A phenylalanine on a β-strand, flanked by aliphatic side chains and bordered by charged ones, marked the site addressed on Protein ImuA from Rhodobacterales. The binder was a helical miniprotein of 73 residues. All structures and binding outcomes were computed, not measured.

Target sequence: MTLDRGRVHEACGSARRRLALMVAGALQGPIFWIRPSWMPVHLNPEGMVRLADPARLIFVTPKRPEDLLWTMEEVLRAGLAPLTVADLPEPPGLTAVRRLHLAAETGAAEGRCVPLGLLLTPGTGGAPGVETRWSLTPNHGENGHEAWVLDRLRARMQPEKTWQVTGGKGGPRLDSPGPRS

Starting binder sequence: SLEKYFNLGKLNDEQIAIHEEFLKKFIKSGAYELADIILAYLVYSKGDIESYREYYEILKEQKNVEIVEEFIN

This is the structural model for those sequences.
């Protein structure tokens, strides 16, 4: 799984917040985590610490829906955070996604890193114009081992693909179990 | 909500320097709501508003101190 820097991607599925933390763990530096004040979702600290150092997270909880995307634009444009996550109640429209891509380009040109934007959307997503779309859903086994299914739902010139994700001692691991199992 | 995540980790010196850069950039660009939040993280980690008094006064004039004042009041 590879997410291009300087672009905006989408994560959906019921475990999408875990996917965002997996991405955070693969990067270094501060992470902005933007979420609505009217629909708070608590991250589990015990699960979070295994994926990313909580001290890296800068939480922003805007009071108005329009400020969720505006905040993401400002953080991307600053080019100081390698990852900006926006936990959204619904997919944004194409105009908003295009503005986010332009903000990331500005941040890359004028900041100190090439910022990655990650939209978290419910269900199967649907934000138009995102560079890639991914779904993470739980698939815990009978033996008490935690597992997830990762689906690539959209990527330029690449087919849809599925991976099995497990949480090992060294962090999350991806296996390609094949088209049918 | 914010206090829960602050308690999981205070900023180290490198993170403080990066947050100070955020603070300056957001004030310069007029993103005062973001600057308020960054200042709150800095005050929480250093236990001291006085190191950032000039920035606090700028944000107070702009009426964007809601988050940071939860930690000094």
């Amino acid at each position: 799984m590879t997410l291009d820097r300087g672009r905006v991607h989408e994560a959906c599925g019921s475990a999408r917040r875990r996917l965002a933390l997996m991405v955070a763990g693969a990067l270094q530096g501060p992470i902005f985590w933007i979420r609505p004040s009217w629909m708070p979702v608590h991250l589990n600290p015990e699960g979070m610490v295994r994926l990313a150092d909580p001290a890296r997270l800068i939480f922003v909880t805007p009071k108005r829906p329009e400020d969720l995307l505006w905040t993401m634009e400002e953080v991307l444009r600053a080019g100081l955070a390698p990852l900006t996550v926006a936990d959204l109640p619904e997919p944004p429209g194409l105009t908003a996604v295009r503005r986010l891509h332009l903000a990331a380009e500005t941040g890359a040109a004028e900041g100190r890193c090439v910022p990655l934007g990650l939209l978290l959307t419910p269900g199967t997503g649907g934000a138009p114009g995102v560079e890639t779309r991914w779904s993470l859903t739980p698939n815990h086994g009978e033996n008490g081992h935690e597992a997830w299914v990762l689906d690539r739902l959209r990527a330029r010139m690449q087919p849809e693909k599925t991976w099995q994700v497990t949480g090992g001692k060294g962090g999350p691991r991806l296996d390609s179990p094949g088209p049918r199992s | 909500s914010l206090e829960k995540y602050f308690n999981l980790g205070k900023l180290n010196d490198e993170q403080i320097a990066i947050h100070e850069e955020f603070l300056k950039k957001f004030i310069k660009s007029g993103a005062y709501e973001l600057a308020d939040i960054i200042l709150a993280y800095l005050v929480y980690s250093k236990g001291d508003i006085e190191s950032y008094r000039e920035y606090y006064e700028i944000l107070k004039e702009q009426k964007n101190v809601e988050i940071v004042e939860e930690f000094i009041n």

In the starting complex, that phenylalanine, target Phe32, met Phe22 and Phe26 from the binder's second helix and Ile38 from its third. Each design introduced replacements into the baseline, meaning the best binder up to that point. Residues below belong to the binder unless assigned to the target.

The first design, Phe22Leu, altered a helix 2 residue that lay against target Pro30, Phe32, Leu80 and Ala81. Given this replacement, binding was expected to be greatly improved, and the design became the baseline. Leu22 kept only target Phe32 and Leu80 as partners, suggesting that its shape suited this hydrophobic patch better than the larger, rigid ring did.

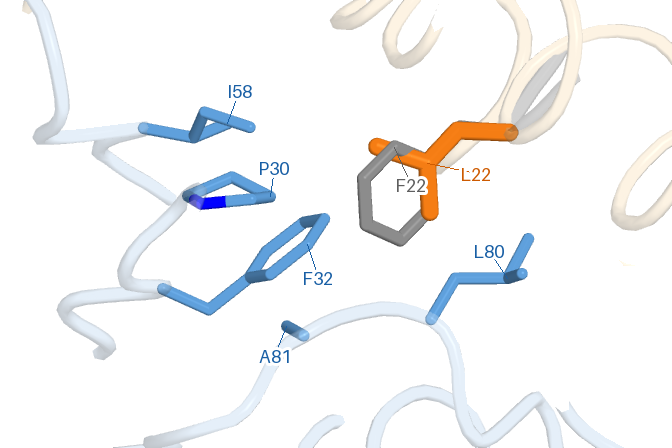
Phe22Leu beside target Pro30, Phe32 and Leu80, with the old side chain in gray, the new one in orange and target residues in blue. In every panel, a dashed line is a polar contact in that particular model; the text follows the consensus of the predictions, so the two can differ.

Leu34Phe + Glu66Lys changed a helix 3 leucine resting on target Val60 and Val75 and a helix 5 glutamate salt-bridged to target Lys63. The pair appeared to hurt predicted binding severely and was dropped. The binder could not be placed reliably on the target, so crowding by the ring and repulsion between the lysines were both possible causes.

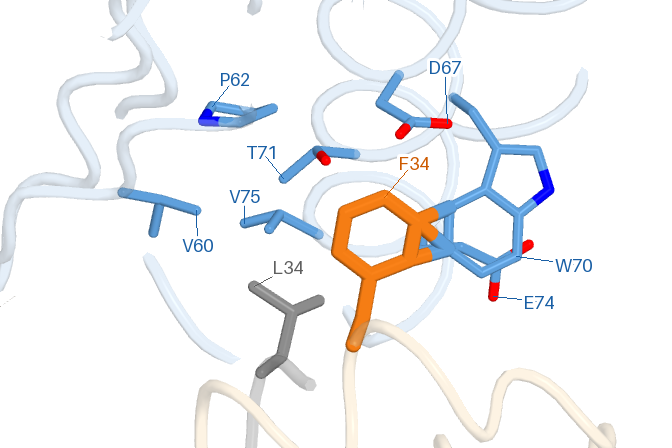
Leu34Phe with target Val60, Thr71 and Val75.

Ile37Val + Tyr41Arg modified helix 3, where Ile37 contacted target Val60, and Tyr41 lay on target Ile58 while hydrogen-bonding to the backbone of target Phe59. Predicted affinity improved over the baseline, and both replacements were kept. Val37 only grazed the target, whereas Arg41 stayed on target Ile58 and hydrogen-bonded to the backbone of target Ala55 and Leu57. Elsewhere, Glu3 gained a salt bridge to target Arg35, Phe26 and Leu34 picked up target Val75 and Phe32, respectively, and His19 loosened from target Ile58. Arginine's ability to reach several backbone carbonyls may have helped, although neither replacement was tested alone.

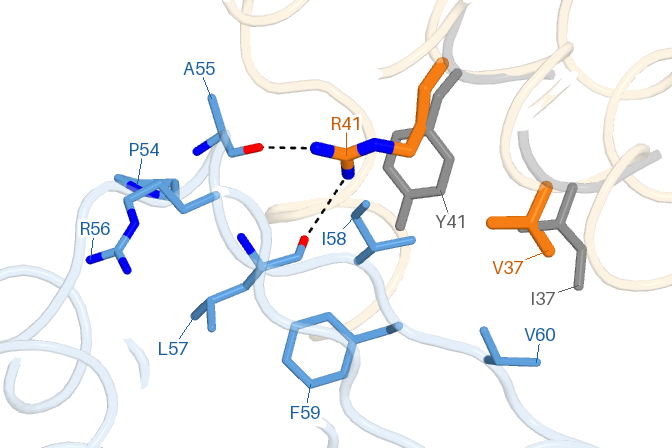
Ile37Val + Tyr41Arg with target Ala55, Leu57, Ile58, Phe59 and Val60.

In Leu2Ile + Lys25Met, the original helix 1 leucine touched target Pro45, and the helix 2 lysine lay against target Ala78 and hydrogen-bonded to its backbone. With these replacements, the model expected much weaker binding, and the baseline stood. Ile2 had no lasting contact, Met25 met target Ala78 and Leu80 without the hydrogen bond, and the Glu3 salt bridge disappeared. The added nonpolar contact probably could not offset these losses.

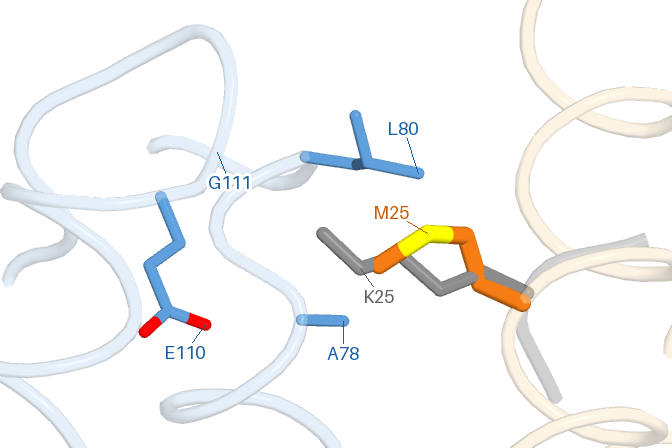
Lys25Met with target Ala78 and Leu80.

Leu11Val + Ser29Gln involved a loop leucine that brushed target Ala55 and a helix 2 serine that brushed target Glu74. The pair seemed neutral for predicted binding and was not retained. Val11 made no persistent contact, while Gln29 hydrogen-bonded to target Glu74 and to the backbone of target Glu74 and Ala78. These gains may have been cancelled as Lys25 lost its hydrogen bond and Leu34 lost target Phe32.

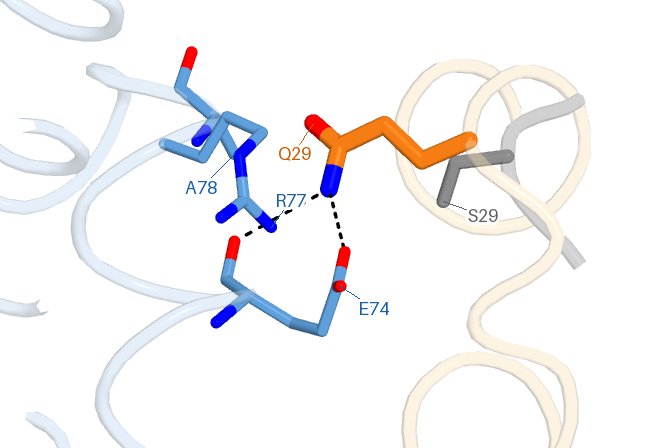
Ser29Gln with target Glu74, Arg77 and Ala78.

Gly9Tyr placed a ring at a loop position that had scarcely reached target Ala55. Computed affinity showed no real departure from the baseline, which was kept. Tyr9 rested on target Pro54 and Ala55, but the ring perhaps buried too little surface to matter.

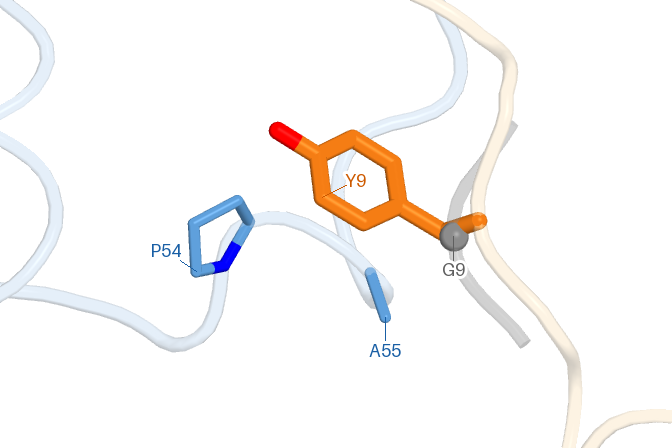
Gly9Tyr with target Pro54 and Ala55.

Phe6Leu changed a helix 1 residue in contact with target Pro45, Met48, Val49, Pro54 and Phe59. Given leucine here, binding was expected to be essentially unaltered, and Phe6 stayed. Leu6 still reached target Met48, Pro54 and Phe59, which apparently covered enough of this nonpolar patch.

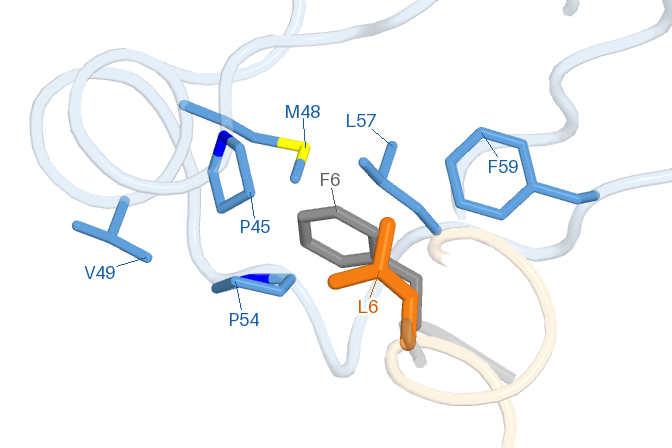
Phe6Leu with target Pro45, Met48, Val49, Pro54 and Phe59.

Glu3Ala + Val37Ile replaced the helix 1 glutamate that lay against target Arg35 and Phe59, salt-bridging the former, and returned the lightly engaged Val37 to isoleucine. The combination appeared to hurt modelled binding and was set aside. Ala3 formed a main-chain hydrogen bond with the backbone of target Thr61, and Ile37 regained target Val60. However, Leu34 lost target Phe32 and Glu66 its bridge to target Lys63, while Glu33 moved away from the like-charged target Asp67. The lost salt bridges plausibly contributed, but the two replacements could not be separated.

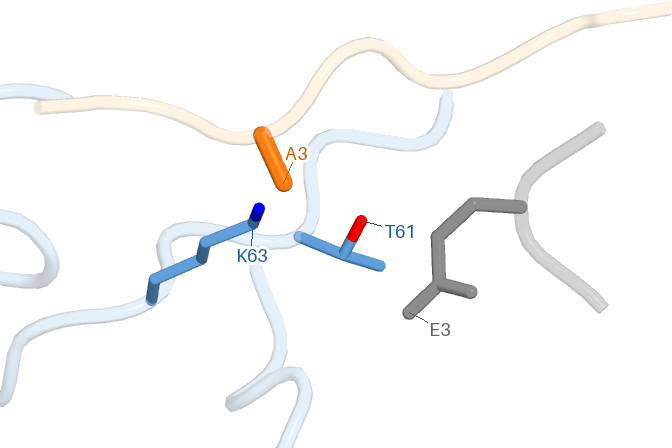
Glu3Ala with target Thr61 and Lys63, the old binder superimposed on the new pose.

Gln15Met + Glu33Gln altered a helix 2 glutamine skimming target Asp53, Ala55 and Arg56 and the helix 3 glutamate near target Asp67. Predicted affinity stayed level with the baseline, and neither replacement was adopted. Met15 settled on target Pro30, and Gln33 had no regular partner. Removing the charge repulsion brought no net benefit in this pairing, possibly because solvent already screened it.

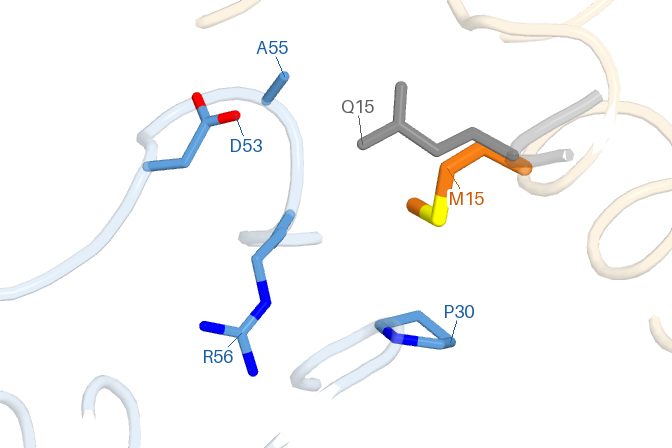
Gln15Met with target Pro30, Asp53, Ala55 and Arg56.

Leu11Tyr + Ile18Met changed the loop leucine at the edge of target Ala55 and a helix 2 isoleucine seated on target Pro30. For this design, the model expected sharply diminished binding, so the baseline remained. Tyr11 only skimmed target Ala55 and Ile58, Met18 contacted target Leu80 instead of Pro30, and Arg41 lost its bond to the target Ala55 backbone. Either uncovering the proline or disturbing the arginine could have been responsible.

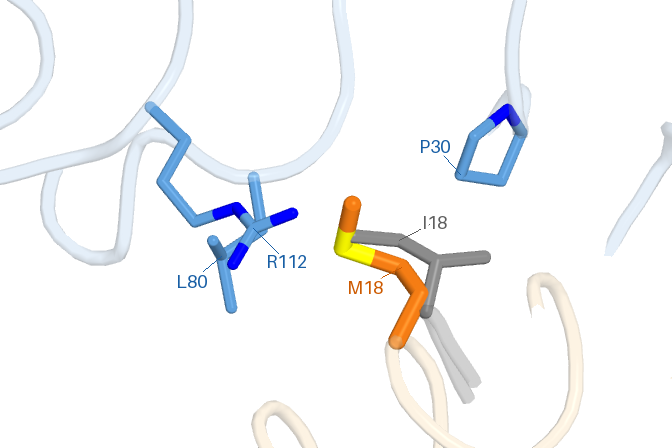
Ile18Met with target Pro30, Leu80 and Arg112.

His19Gln + Leu22Ile lay in helix 2, where His19 made glancing contact with target Ile58 and Leu22 sat on target Phe32 and Leu80. The pair seemed to impair predicted binding greatly and was discarded. Gln19 pressed against target Ile58 and Ile22 kept the leucine's partners, while Leu34 lost target Phe32 and Glu33 drew away from target Asp67. These contacts did not explain so large a decline, though β-branching at position 22 may have fitted poorly.

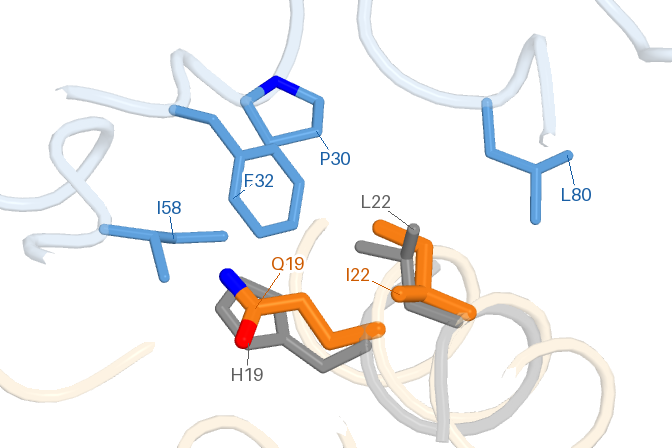
His19Gln + Leu22Ile with target Phe32, Ile58 and Leu80.

Leu34Phe was then made alone, replacing a leucine surrounded by target Phe32, Val60, Thr71 and Val75. Computed affinity fell far below the baseline, and leucine was retained. Again no dependable binding arrangement emerged. The pocket was probably too tight for a ring, which could also account for the earlier result with Leu34Phe + Glu66Lys.

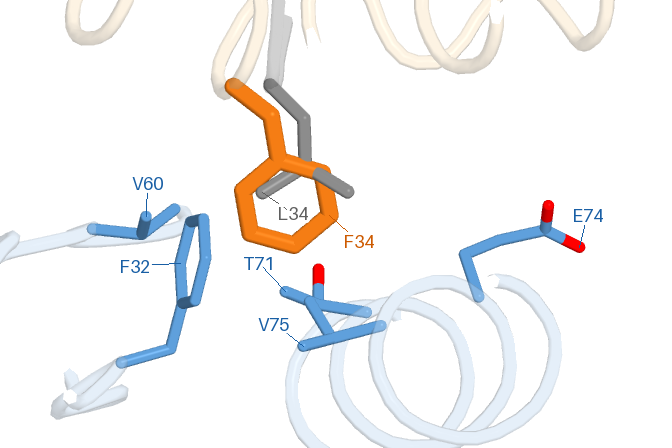
Leu34Phe with target Phe32, Val60, Thr71 and Val75.

Phe6Leu + Lys10Arg revisited the phenylalanine on the patch around target Met48 and Phe59 and changed a loop lysine that grazed target Ala55. Given both, expected binding was about the same, and the baseline held. Leu6 kept target Met48 and Phe59, and Arg10 found no stable contact, again suggesting that position 6 did not need an aromatic ring.

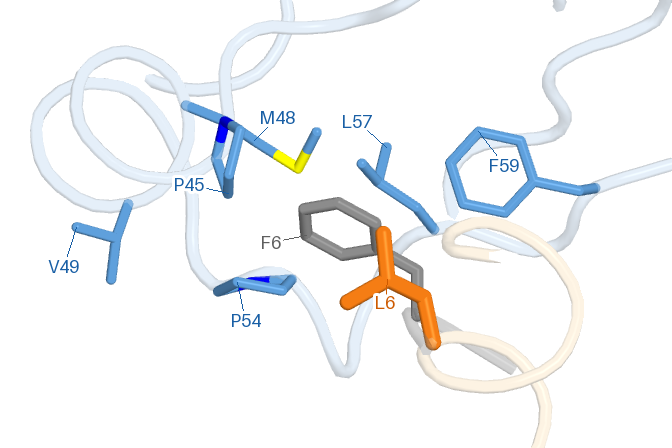
Phe6Leu with target Met48, Pro54 and Phe59.

Glu66Lys, on its own, reversed the charge of the residue paired with target Lys63. It appeared neutral for modelled binding and was not carried forward. Lys66 now sat near a like charge, which implied that the original salt bridge, probably exposed to solvent, had contributed little.

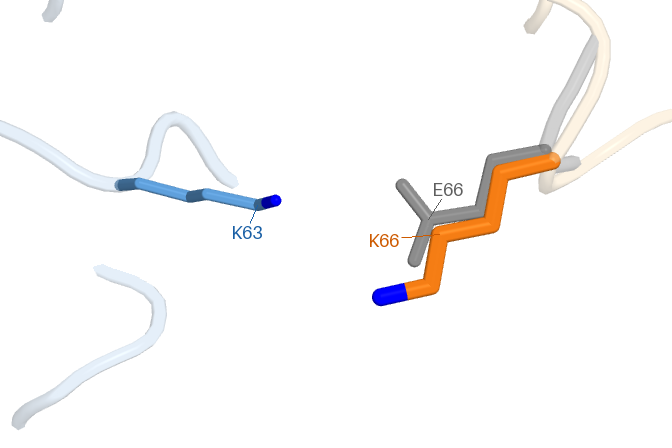
Glu66Lys with target Lys63.

Gly9Ala + Ile27Val changed the loop glycine just within reach of target Ala55 and a helix 2 isoleucine without consistent target contact. Predicted affinity rose above the baseline, and both replacements were kept. Ala9 rested against target Ala55, Val27 remained off the interface, and Gln15 gained a hydrogen bond to target Asp53. Alanine may have steadied the loop, but Tyr9 had also reached target Ala55 without benefit, and an indirect effect of Val27 could not be excluded.

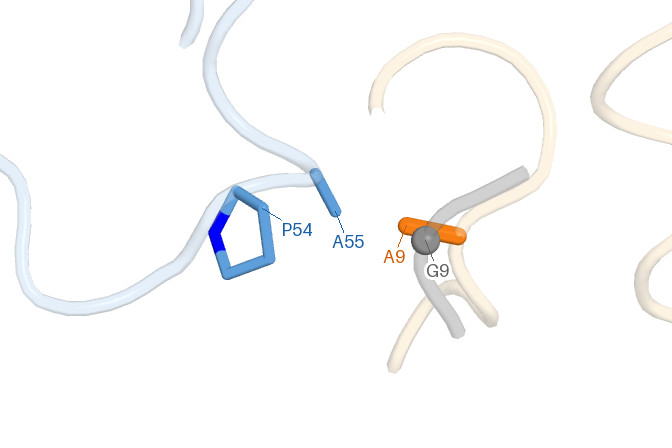
Gly9Ala with target Pro54 and Ala55.

The best design overall carried Gly9Ala + Phe22Leu + Ile27Val + Ile37Val + Tyr41Arg. It had a confidently modelled interface and was predicted to bind far better than the starting binder.

Final binder sequence: SLEKYFNLAKLNDEQIAIHEELLKKFVKSGAYELADVILARLVYSKGDIESYREYYEILKEQKNVEIVEEFIN

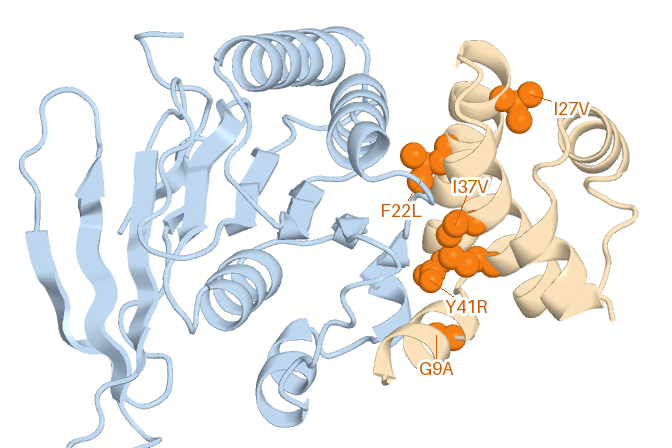
The final complex, with the target in pale blue, the binder in pale orange and side chains that differ from the start as orange spheres.

Taken together, the predictions favored a closely fitted hydrophobic core around target Phe32, formed by Leu22, Phe26, Leu34 and Ile38, with Ile18 covering target Pro30. Leucine was preferred to phenylalanine at both positions 22 and 34, whereas position 6 accepted either. Around this core, the favored design used Arg41, introduced with Val37, to hydrogen-bond to the backbone of target Ala55 and Leu57, while Asn7 and Lys25 bonded to the backbone of target Phe59 and Ala78, respectively. It also paired the acidic Glu3 and Glu21 with target Arg35 and Arg112, and set the small Ala9, introduced with Val27, against target Ala55.

The predictions argued most clearly against a ring at position 34. They also disfavored isoleucine at 22, methionine at 18 or 25 and alanine at 3, although each was seen only alongside another replacement. Extra bulk at position 9, and the designs that added hydrogen bonds at 29 or changed the charge at 33 or 66, offered no predicted gain.